Mutating a nanobody against a DUF2147 domain-containing protein

The target is a DUF2147 domain-containing protein from the Parcubacteria group.

Target sequence: MAMKRIAILLTLCLLSNSVQASDDPSEIYGFWATEDNGRIEIRPCANNVGTLCGIIHDADTDAASLKRNGHVLLEEFIYSGDRSWKKGLIHDPEGGGTYNGKLYLLDKDTVKLKGCAWIFCGSKIWTRIHEEESRMR

Starting nanobody, numbered sequentially rather than by an antibody scheme: QVKLQESGGGLVQPGESLTLSCAVSVRISSFVAVGWYRQAPGKQREMVASIKSDGSTVYLDSVKGRFTVSRDNTKNTVKLQMNSLKPEDTAIYYCNALHLSDYGFYDYWGQGTQVTVSS

Co-folded model of the target and the binder:
Amino acid sequence: MAMKRIAILLTLCLLSNSVQASDDPSEIYGFWATEDNGRIEIRPCANNVGTLCGIIHDADTDAASLKRNGHVLLEEFIYSGDRSWKKGLIHDPEGGGTYNGKLYLLDKDTVKLKGCAWIFCGSKIWTRIHEEESRMR
Amino acid sequence: QVKLQESGGGLVQPGESLTLSCAVSVRISSFVAVGWYRQAPGKQREMVASIKSDGSTVYLDSVKGRFTVSRDNTKNTVKLQMNSLKPEDTAIYYCNALHLSDYGFYDYWGQGTQVTVSS
Repeated sequence: MAMKRIAILLTLCLLSNSVQASDDPSEIYGFWATEDNGRIEIRPCANNVGTLCGIIHDADTDAASLKRNGHVLLEEFIYSGDRSWKKGLIHDPEGGGTYNGKLYLLDKDTVKLKGCAWIFCGSKIWTRIHEEESRMR
Repeated sequence: QVKLQESGGGLVQPGESLTLSCAVSVRISSFVAVGWYRQAPGKQREMVASIKSDGSTVYLDSVKGRFTVSRDNTKNTVKLQMNSLKPEDTAIYYCNALHLSDYGFYDYWGQGTQVTVSS
């Protein structure tokens, strides 16, 4: 009787602990691969550490990649709970304008960037670059 | 480099029709949407009509039933048929192609073509 109650309570505690581990806003920081081999660094904004910025760090050395490197792609994203950042700006590296954006950390290795241009919305999935994968590039 | 070139603008009387055409230098099937925007003097640029990659269309409410957007993927052209033109349709009309890249959206714009509907 007592052992069964203790085991049930321990099981419930283990199940409840997973929710608290997912609320670290700094978990999104780091380097992320785009679908076509682009590279983005996500970090706190230098001029507003309470917000999130993203910087293009493409590894390619062609003229287009060199022009994009260092471009502030993501600016002023505000942590909004539930592994989400909202009210952010996406700055088109090709000069097409600035768009409203949202980021969602779907899991430790996967980010969703959602943006809308005019009435059209779309999303992209970025995958975390781990330290060893970054060095291999 | 993606290039868009509009043609077919001009001066018309109310109730007349015009067909705008946009030549695109790359395959238009690669864009999320292609379409037409307009800007009248002193006003903000507004979407007039767009066709999505799946073939569905979107129209500004004031042009529904009068304007038709279409594309020809073989010729890489986007057209806007404008019927029953009104003086309020007077504007510079811009072709647009919306690309979804690794980094989000890019808009590509033509230089614009003037449409004037006499009052």

All the structures and binding outcomes here come from computation, and none has been measured.

1. L98F+Y103I is predicted to destabilize the complex, so the starting nanobody remains the parent. In its CDR3, L98 rests against target A117 and F120, while Y103 lies among target T34, I40, I56, L73 and P93 and hydrogen-bonds to D58. Isoleucine cannot make that bond, and phenylalanine needs more room than leucine. Either could be responsible, but the mutant cannot be placed reliably enough to tell.

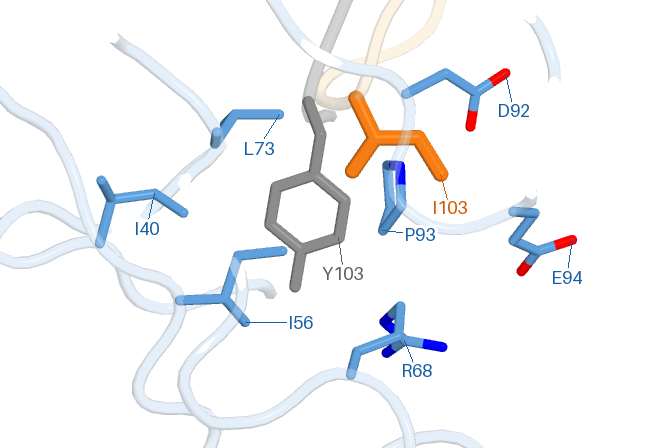
Binder Y103I near target I40, I56, L73 and P93, with the old side chain in gray, the new one in orange and target residues in blue. Each close-up shows one of several predicted models, with close polar atoms joined by dashes; the text counts only contacts that most of the models share.

2. V58S is also predicted to destabilize the complex and is dropped. The parent's V58, in CDR2, makes a hydrophobic contact with I119 in a target loop. The mutant's binding geometry is uncertain, but a small, polar serine would probably cover an isoleucine less well than valine does.

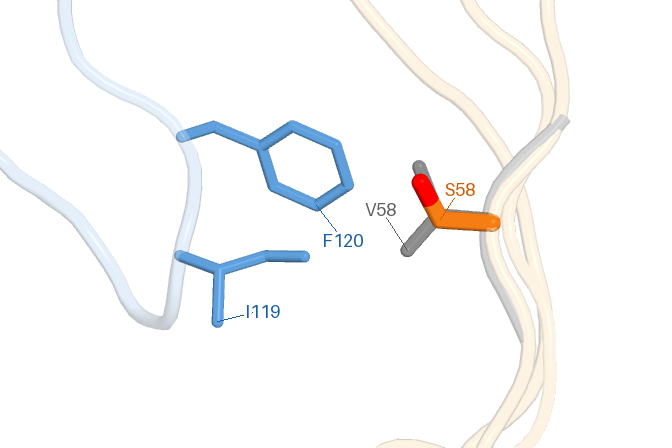
Binder V58S, laid onto the parent's pose, beside target I119 and F120.

3. With L100I+D107S, the prediction is a destabilized complex. In the parent's CDR3, L100 touches target K124, and D107 hydrogen-bonds to target Y99 and W118. Serine may be too short to keep those bonds, and isoleucine branches close to the backbone, which could alter the loop. With no dependable pose for the mutant, both explanations stay open.

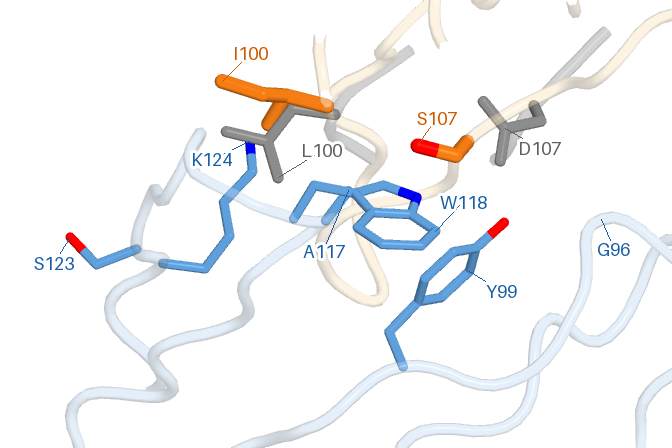
Binder D107S and L100I with target Y99, W118, S123 and K124.

4. A33N is predicted to destabilize the complex. Binder A33, in CDR1, sets its methyl group against target F120, a ring that binder S50, K52 and L98 also touch. The new contacts are unresolved, though a larger, polar amide is plausibly an awkward fit beside a nonpolar ring with so many neighbors.

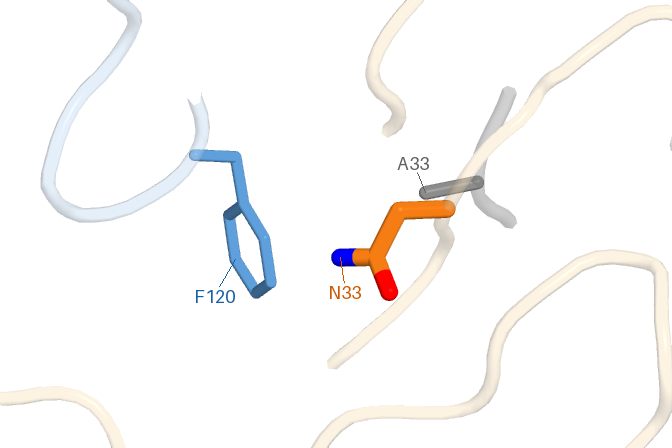
Binder A33N next to target F120.

5. Strong destabilization is predicted for K52Y. The parent's K52, in CDR2, lies against target F120. Pairing that phenylalanine with another aromatic residue sounds attractive, yet the mutant finds no convincing binding mode. Lysine can bend around its neighbors, and a broad, rigid ring may not fit the same space.

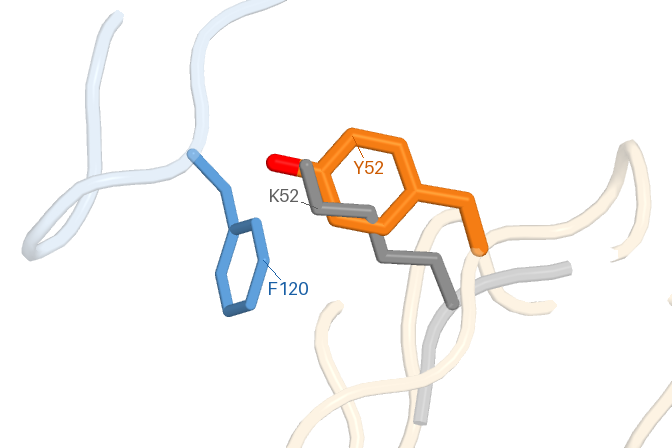
Binder K52Y next to target F120.

6. L100P+Y103L is predicted to destabilize the complex severely. The mutations replace the binder's contact with target K124 and the tyrosine that spans the target's I40, I56 and L73 patch. Proline restricts the CDR3 backbone, while leucine stays hydrophobic but offers no hydroxyl to target D58. These are only likely costs, since the mutant's placement is unreliable and neither mutation is tested alone.

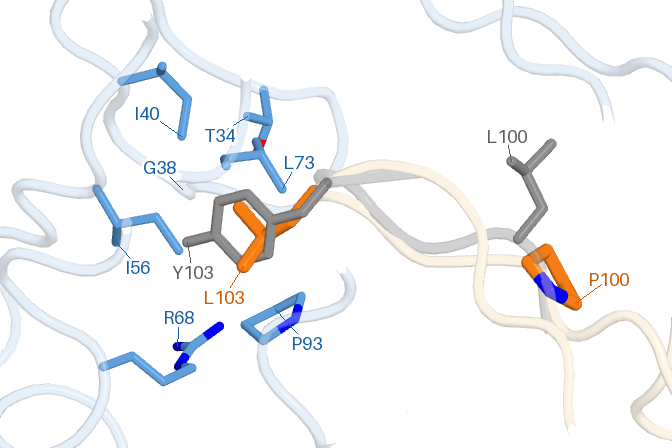
Binder Y103L and L100P with target T34, I40, I56, L73 and P93.

7. For L100M+F105R, the complex is predicted to be destabilized. The parent's F105 nestles against target Y99, G115, C116, A117, C121 and G122, an uncharged surface with no acidic partner for arginine. Burying a charge there looks more disruptive than trading leucine for methionine beside target K124, but that is a chemical inference with no trustworthy mutant structure behind it.

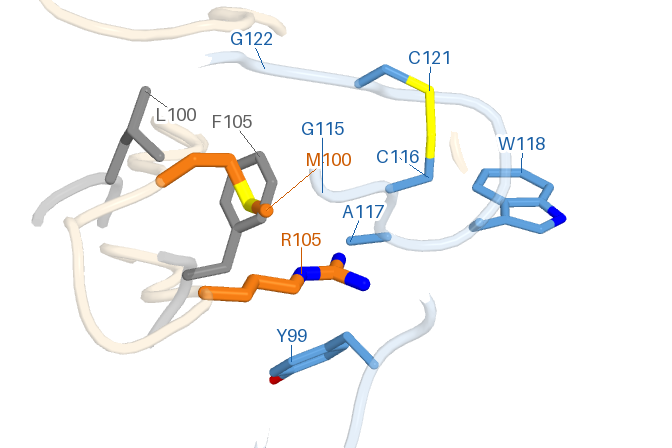
Binder F105R and L100M with target Y99, G115, C116, A117 and C121.

8. D102R+D107R is predicted to destabilize the complex greatly. Binder D102 sits close to target D36, so reversing its charge might seem helpful. However, it also hydrogen-bonds to target T34 and the backbone of D36, just as binder D107 does to target Y99 and W118. Arginine is much longer and cannot stand in as a hydrogen-bond acceptor, which could matter at either site. Where the arginines end up is unclear.

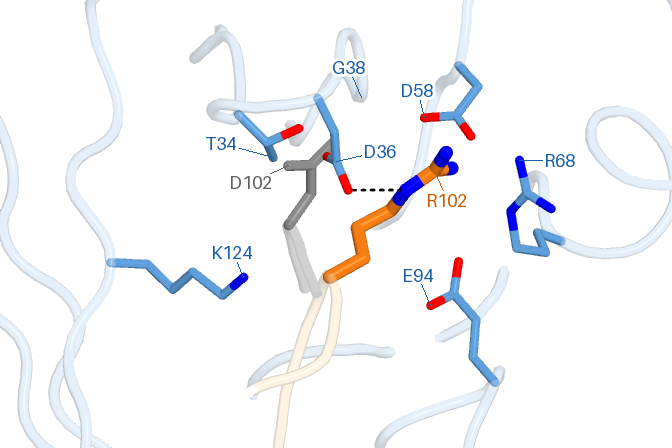
Binder D102R among target T34, D36, G38 and D58.

9. The D102K+Y106N mutant is predicted to destabilize the complex, leaving the starting sequence as the parent. Lysine removes the repulsion between binder D102 and target D36, but also the carboxylate that accepts hydrogen bonds there. Asparagine replaces a ring lying against target D92, P93 and E94. No clear pose emerges, and the loss cannot be assigned to either mutation.

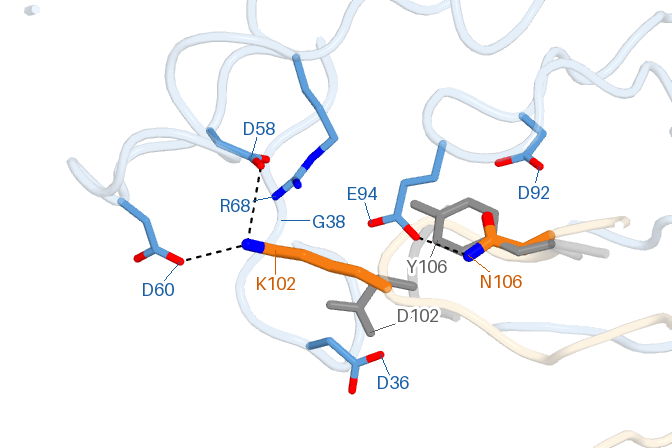
Binder D102K and Y106N with target D36, D58, D92 and E94.

10. L100F+D102Y is predicted to stabilize the complex, and this mutant becomes the parent. Where L100 touched only target K124, F100 spreads across the strand residues L113, G115, G122, S123 and K124. Y102 gives up the aspartate's hydrogen bonds, escapes its charge repulsion and rests against target T34, D36, G38 and W126. Elsewhere, binder V32 meets target C121 and binder K52 gains a hydrogen bond to the backbone of target I119. Binder L98 loses touch with target A117, as does binder Y103 with target I40 and L73. Broader aromatic packing plausibly drives the gain, although the credit belongs to the pair.

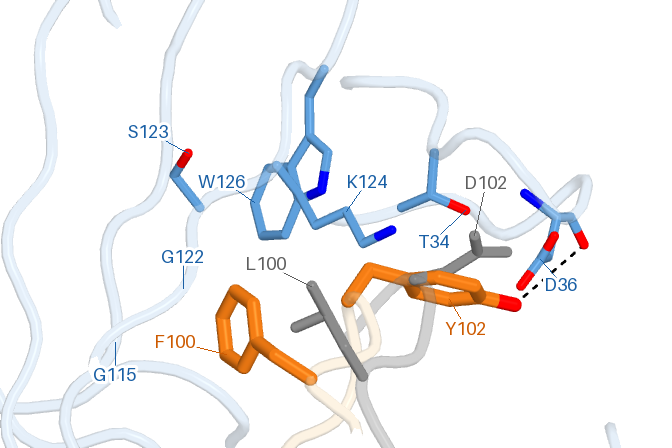
Binder D102Y and L100F with target T34, D36, G115, G122, K124 and W126.

11. K52F is predicted to destabilize the complex sharply and is not kept. The parent's lysine touches target F120 and hydrogen-bonds to the backbone of I119, whereas the mutant has no well-defined pose. Phenylalanine cannot make that bond, but tyrosine also fares very poorly in mutant 5, whose parent lacks it. A poor fit for a large ring would account for both results.

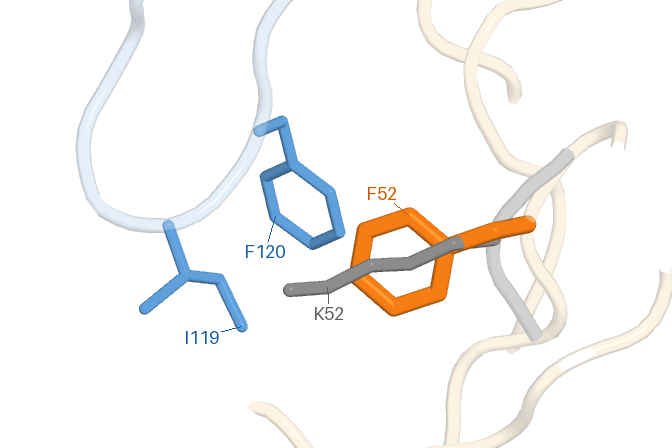
Binder K52F beside target I119 and F120.

12. Stabilization is predicted for Y106T, which is carried forward. In the current parent, Y106 only grazes target D92 and E94, and the threonine has no lasting contact with the target. The contacts therefore do not explain the gain. Perhaps shedding a bulky, little-used side chain lets CDR3 settle more comfortably.

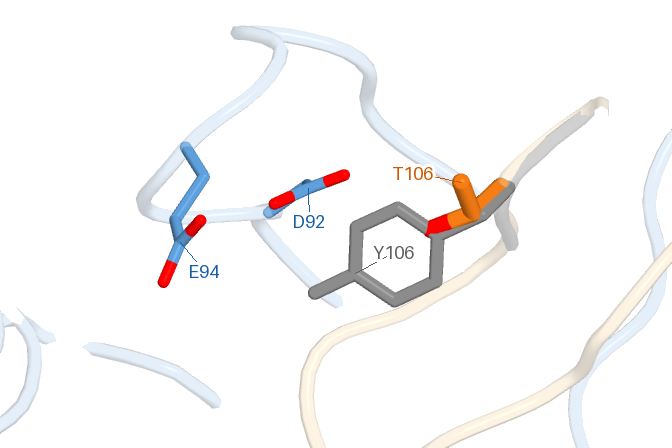
Binder Y106T near target D92 and E94.

13. Y102D, a return to the starting residue, is predicted to destabilize the complex strongly. In this parent, Y102 contacts target T34, D36, G38, I40 and W126 and hydrogen-bonds to D58. The mutant cannot be positioned with confidence. Losing the ring's reach and putting a negative charge back near target D36 may both be costly, at least with the rest of this sequence unchanged.

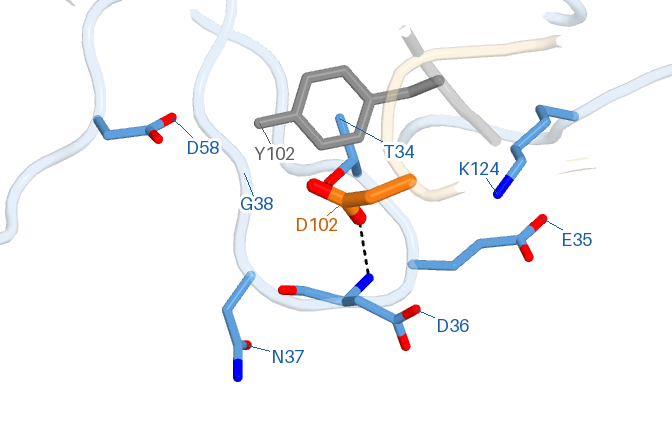
Binder Y102D with target T34, E35, D36, G38 and D58.

14. K52H+F100V brings a large predicted destabilization. The parent's F100 covers target L113, G115 and G122 through K124, and its backbone hydrogen-bonds to K124. Valine is probably too short to cover that surface. Histidine, meanwhile, puts another ring where binder K52 meets target I119 and F120. The mutant's contacts are uncertain, and either change could be at fault.

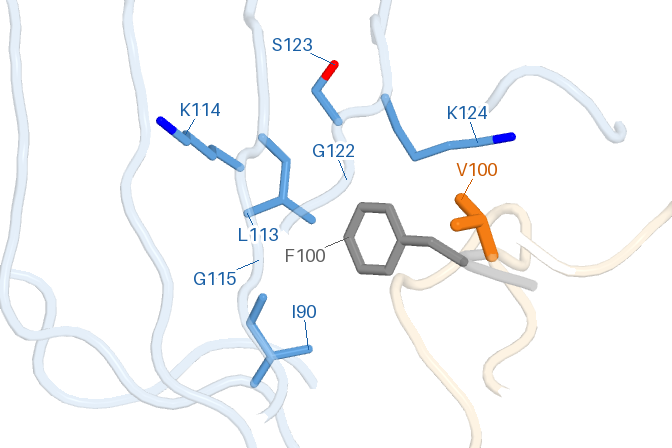
Binder F100V against target L113, G115, G122, S123 and K124.

15. K52L+Y102D is predicted to stabilize the complex, and both mutations pass into the new parent. L52 keeps the contact with target F120 but loses the bond to the I119 backbone. D102 exchanges the tyrosine's contacts with target G38, I40 and D58 for hydrogen bonds to T34, W126 and the backbones of E35 and D36. Its own backbone also bonds to target D36, although the like charges remain close, and binder Y103 picks up a bond to target D58. This sequence differs from mutant 13 only by K52L, so leucine makes the difference when D102 is present. A compact hydrophobic side chain may seat better against target F120, but its contacts alone do not explain so large a reversal.

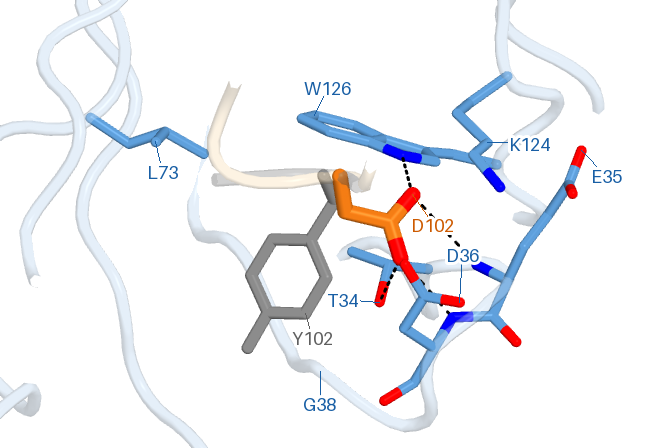
Binder Y102D with target T34, E35, D36 and W126.

16. F105Y is predicted to destabilize the complex severely and is discarded. The parent's F105 lies against target Y99, G115, C116, A117 and F120, with its backbone hydrogen-bonded to Y99. Tyrosine keeps most of that packing and adds hydrogen bonds to the backbones of target G115, F120 and G122, but loses the Y99 bond and the packing against F120. Accommodating the hydroxyl may shift the residue, and stripping water from it may cost more than the new bonds repay.

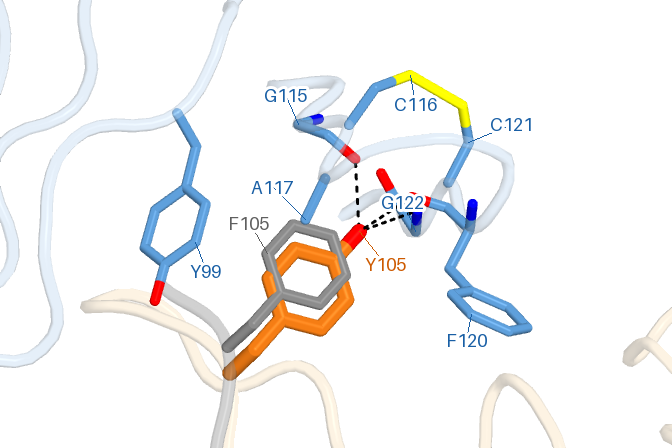
Binder F105Y among target Y99, G115, C116, A117, F120 and G122.

17. With Y103F+F105L, the complex is predicted to be strongly destabilized, so the parent is retained. F103 keeps the tyrosine's contacts with target I56, R68, L73 and P93 and adds G38 and I40, but cannot hydrogen-bond to D58. L105 preserves the backbone bond to target Y99 and most of the packing, yet no longer reaches F120. Binder D102 also loses its bond to target W126 and the one from its backbone to D36. These losses probably outweigh the added packing, though the mutations' shares cannot be separated.

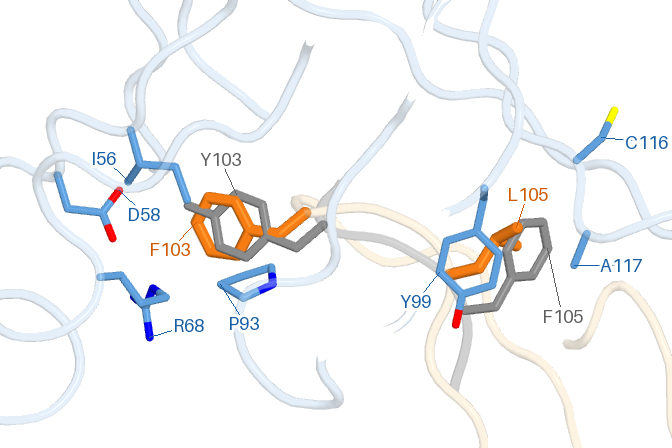
Binder Y103F and F105L with target I56, D58, R68, P93, Y99 and A117.

The best design is mutant 15, which is predicted to form a far more stable complex than the starting nanobody, with moderate confidence in the modelled interface. Its net mutations are K52L+L100F+Y106T, since position 102 has returned to aspartate.

Final sequence: QVKLQESGGGLVQPGESLTLSCAVSVRISSFVAVGWYRQAPGKQREMVASILSDGSTVYLDSVKGRFTVSRDNTKNTVKLQMNSLKPEDTAIYYCNALHFSDYGFTDYWGQGTQVTVSS

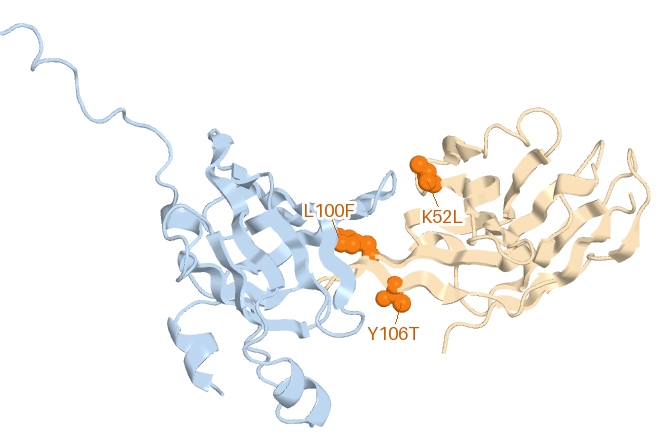
The whole final complex, with the target in pale blue, the binder in pale orange and the side chains that differ from the start as orange spheres.

The predictions favor a binder that fits closely around the target's hydrophobic W118, I119 and F120. Binder A33, S50, L52, L98 and F105 surround target F120, binder V58 meets I119, and framework M47 meets W118. The preferred choices are a small residue at binder position 33, a nonpolar one at 58, and leucine at 52, at least alongside D102.

In CDR3, they favor phenylalanine at 100 across the target strands around G115 and K124, tyrosine at 103 to combine hydrophobic packing with a bond to target D58, and phenylalanine at 105. The evidence for 100 and 103 comes only from paired mutations. Binder position 102 depends on context, taking either a tyrosine that packs or, with L52, an aspartate that hydrogen-bonds along target T34 to D36. Position 106 needs no target contact, and threonine is preferred there to tyrosine.

The changes to avoid in the binder, by these predictions, are aromatic rings at 52, asparagine at 33, serine at 58 and even an added hydroxyl at 105. Paired mutants also argue, less directly, against positive charges at 102, 105 and 107, proline or valine at 100, and removing the tyrosine at 103.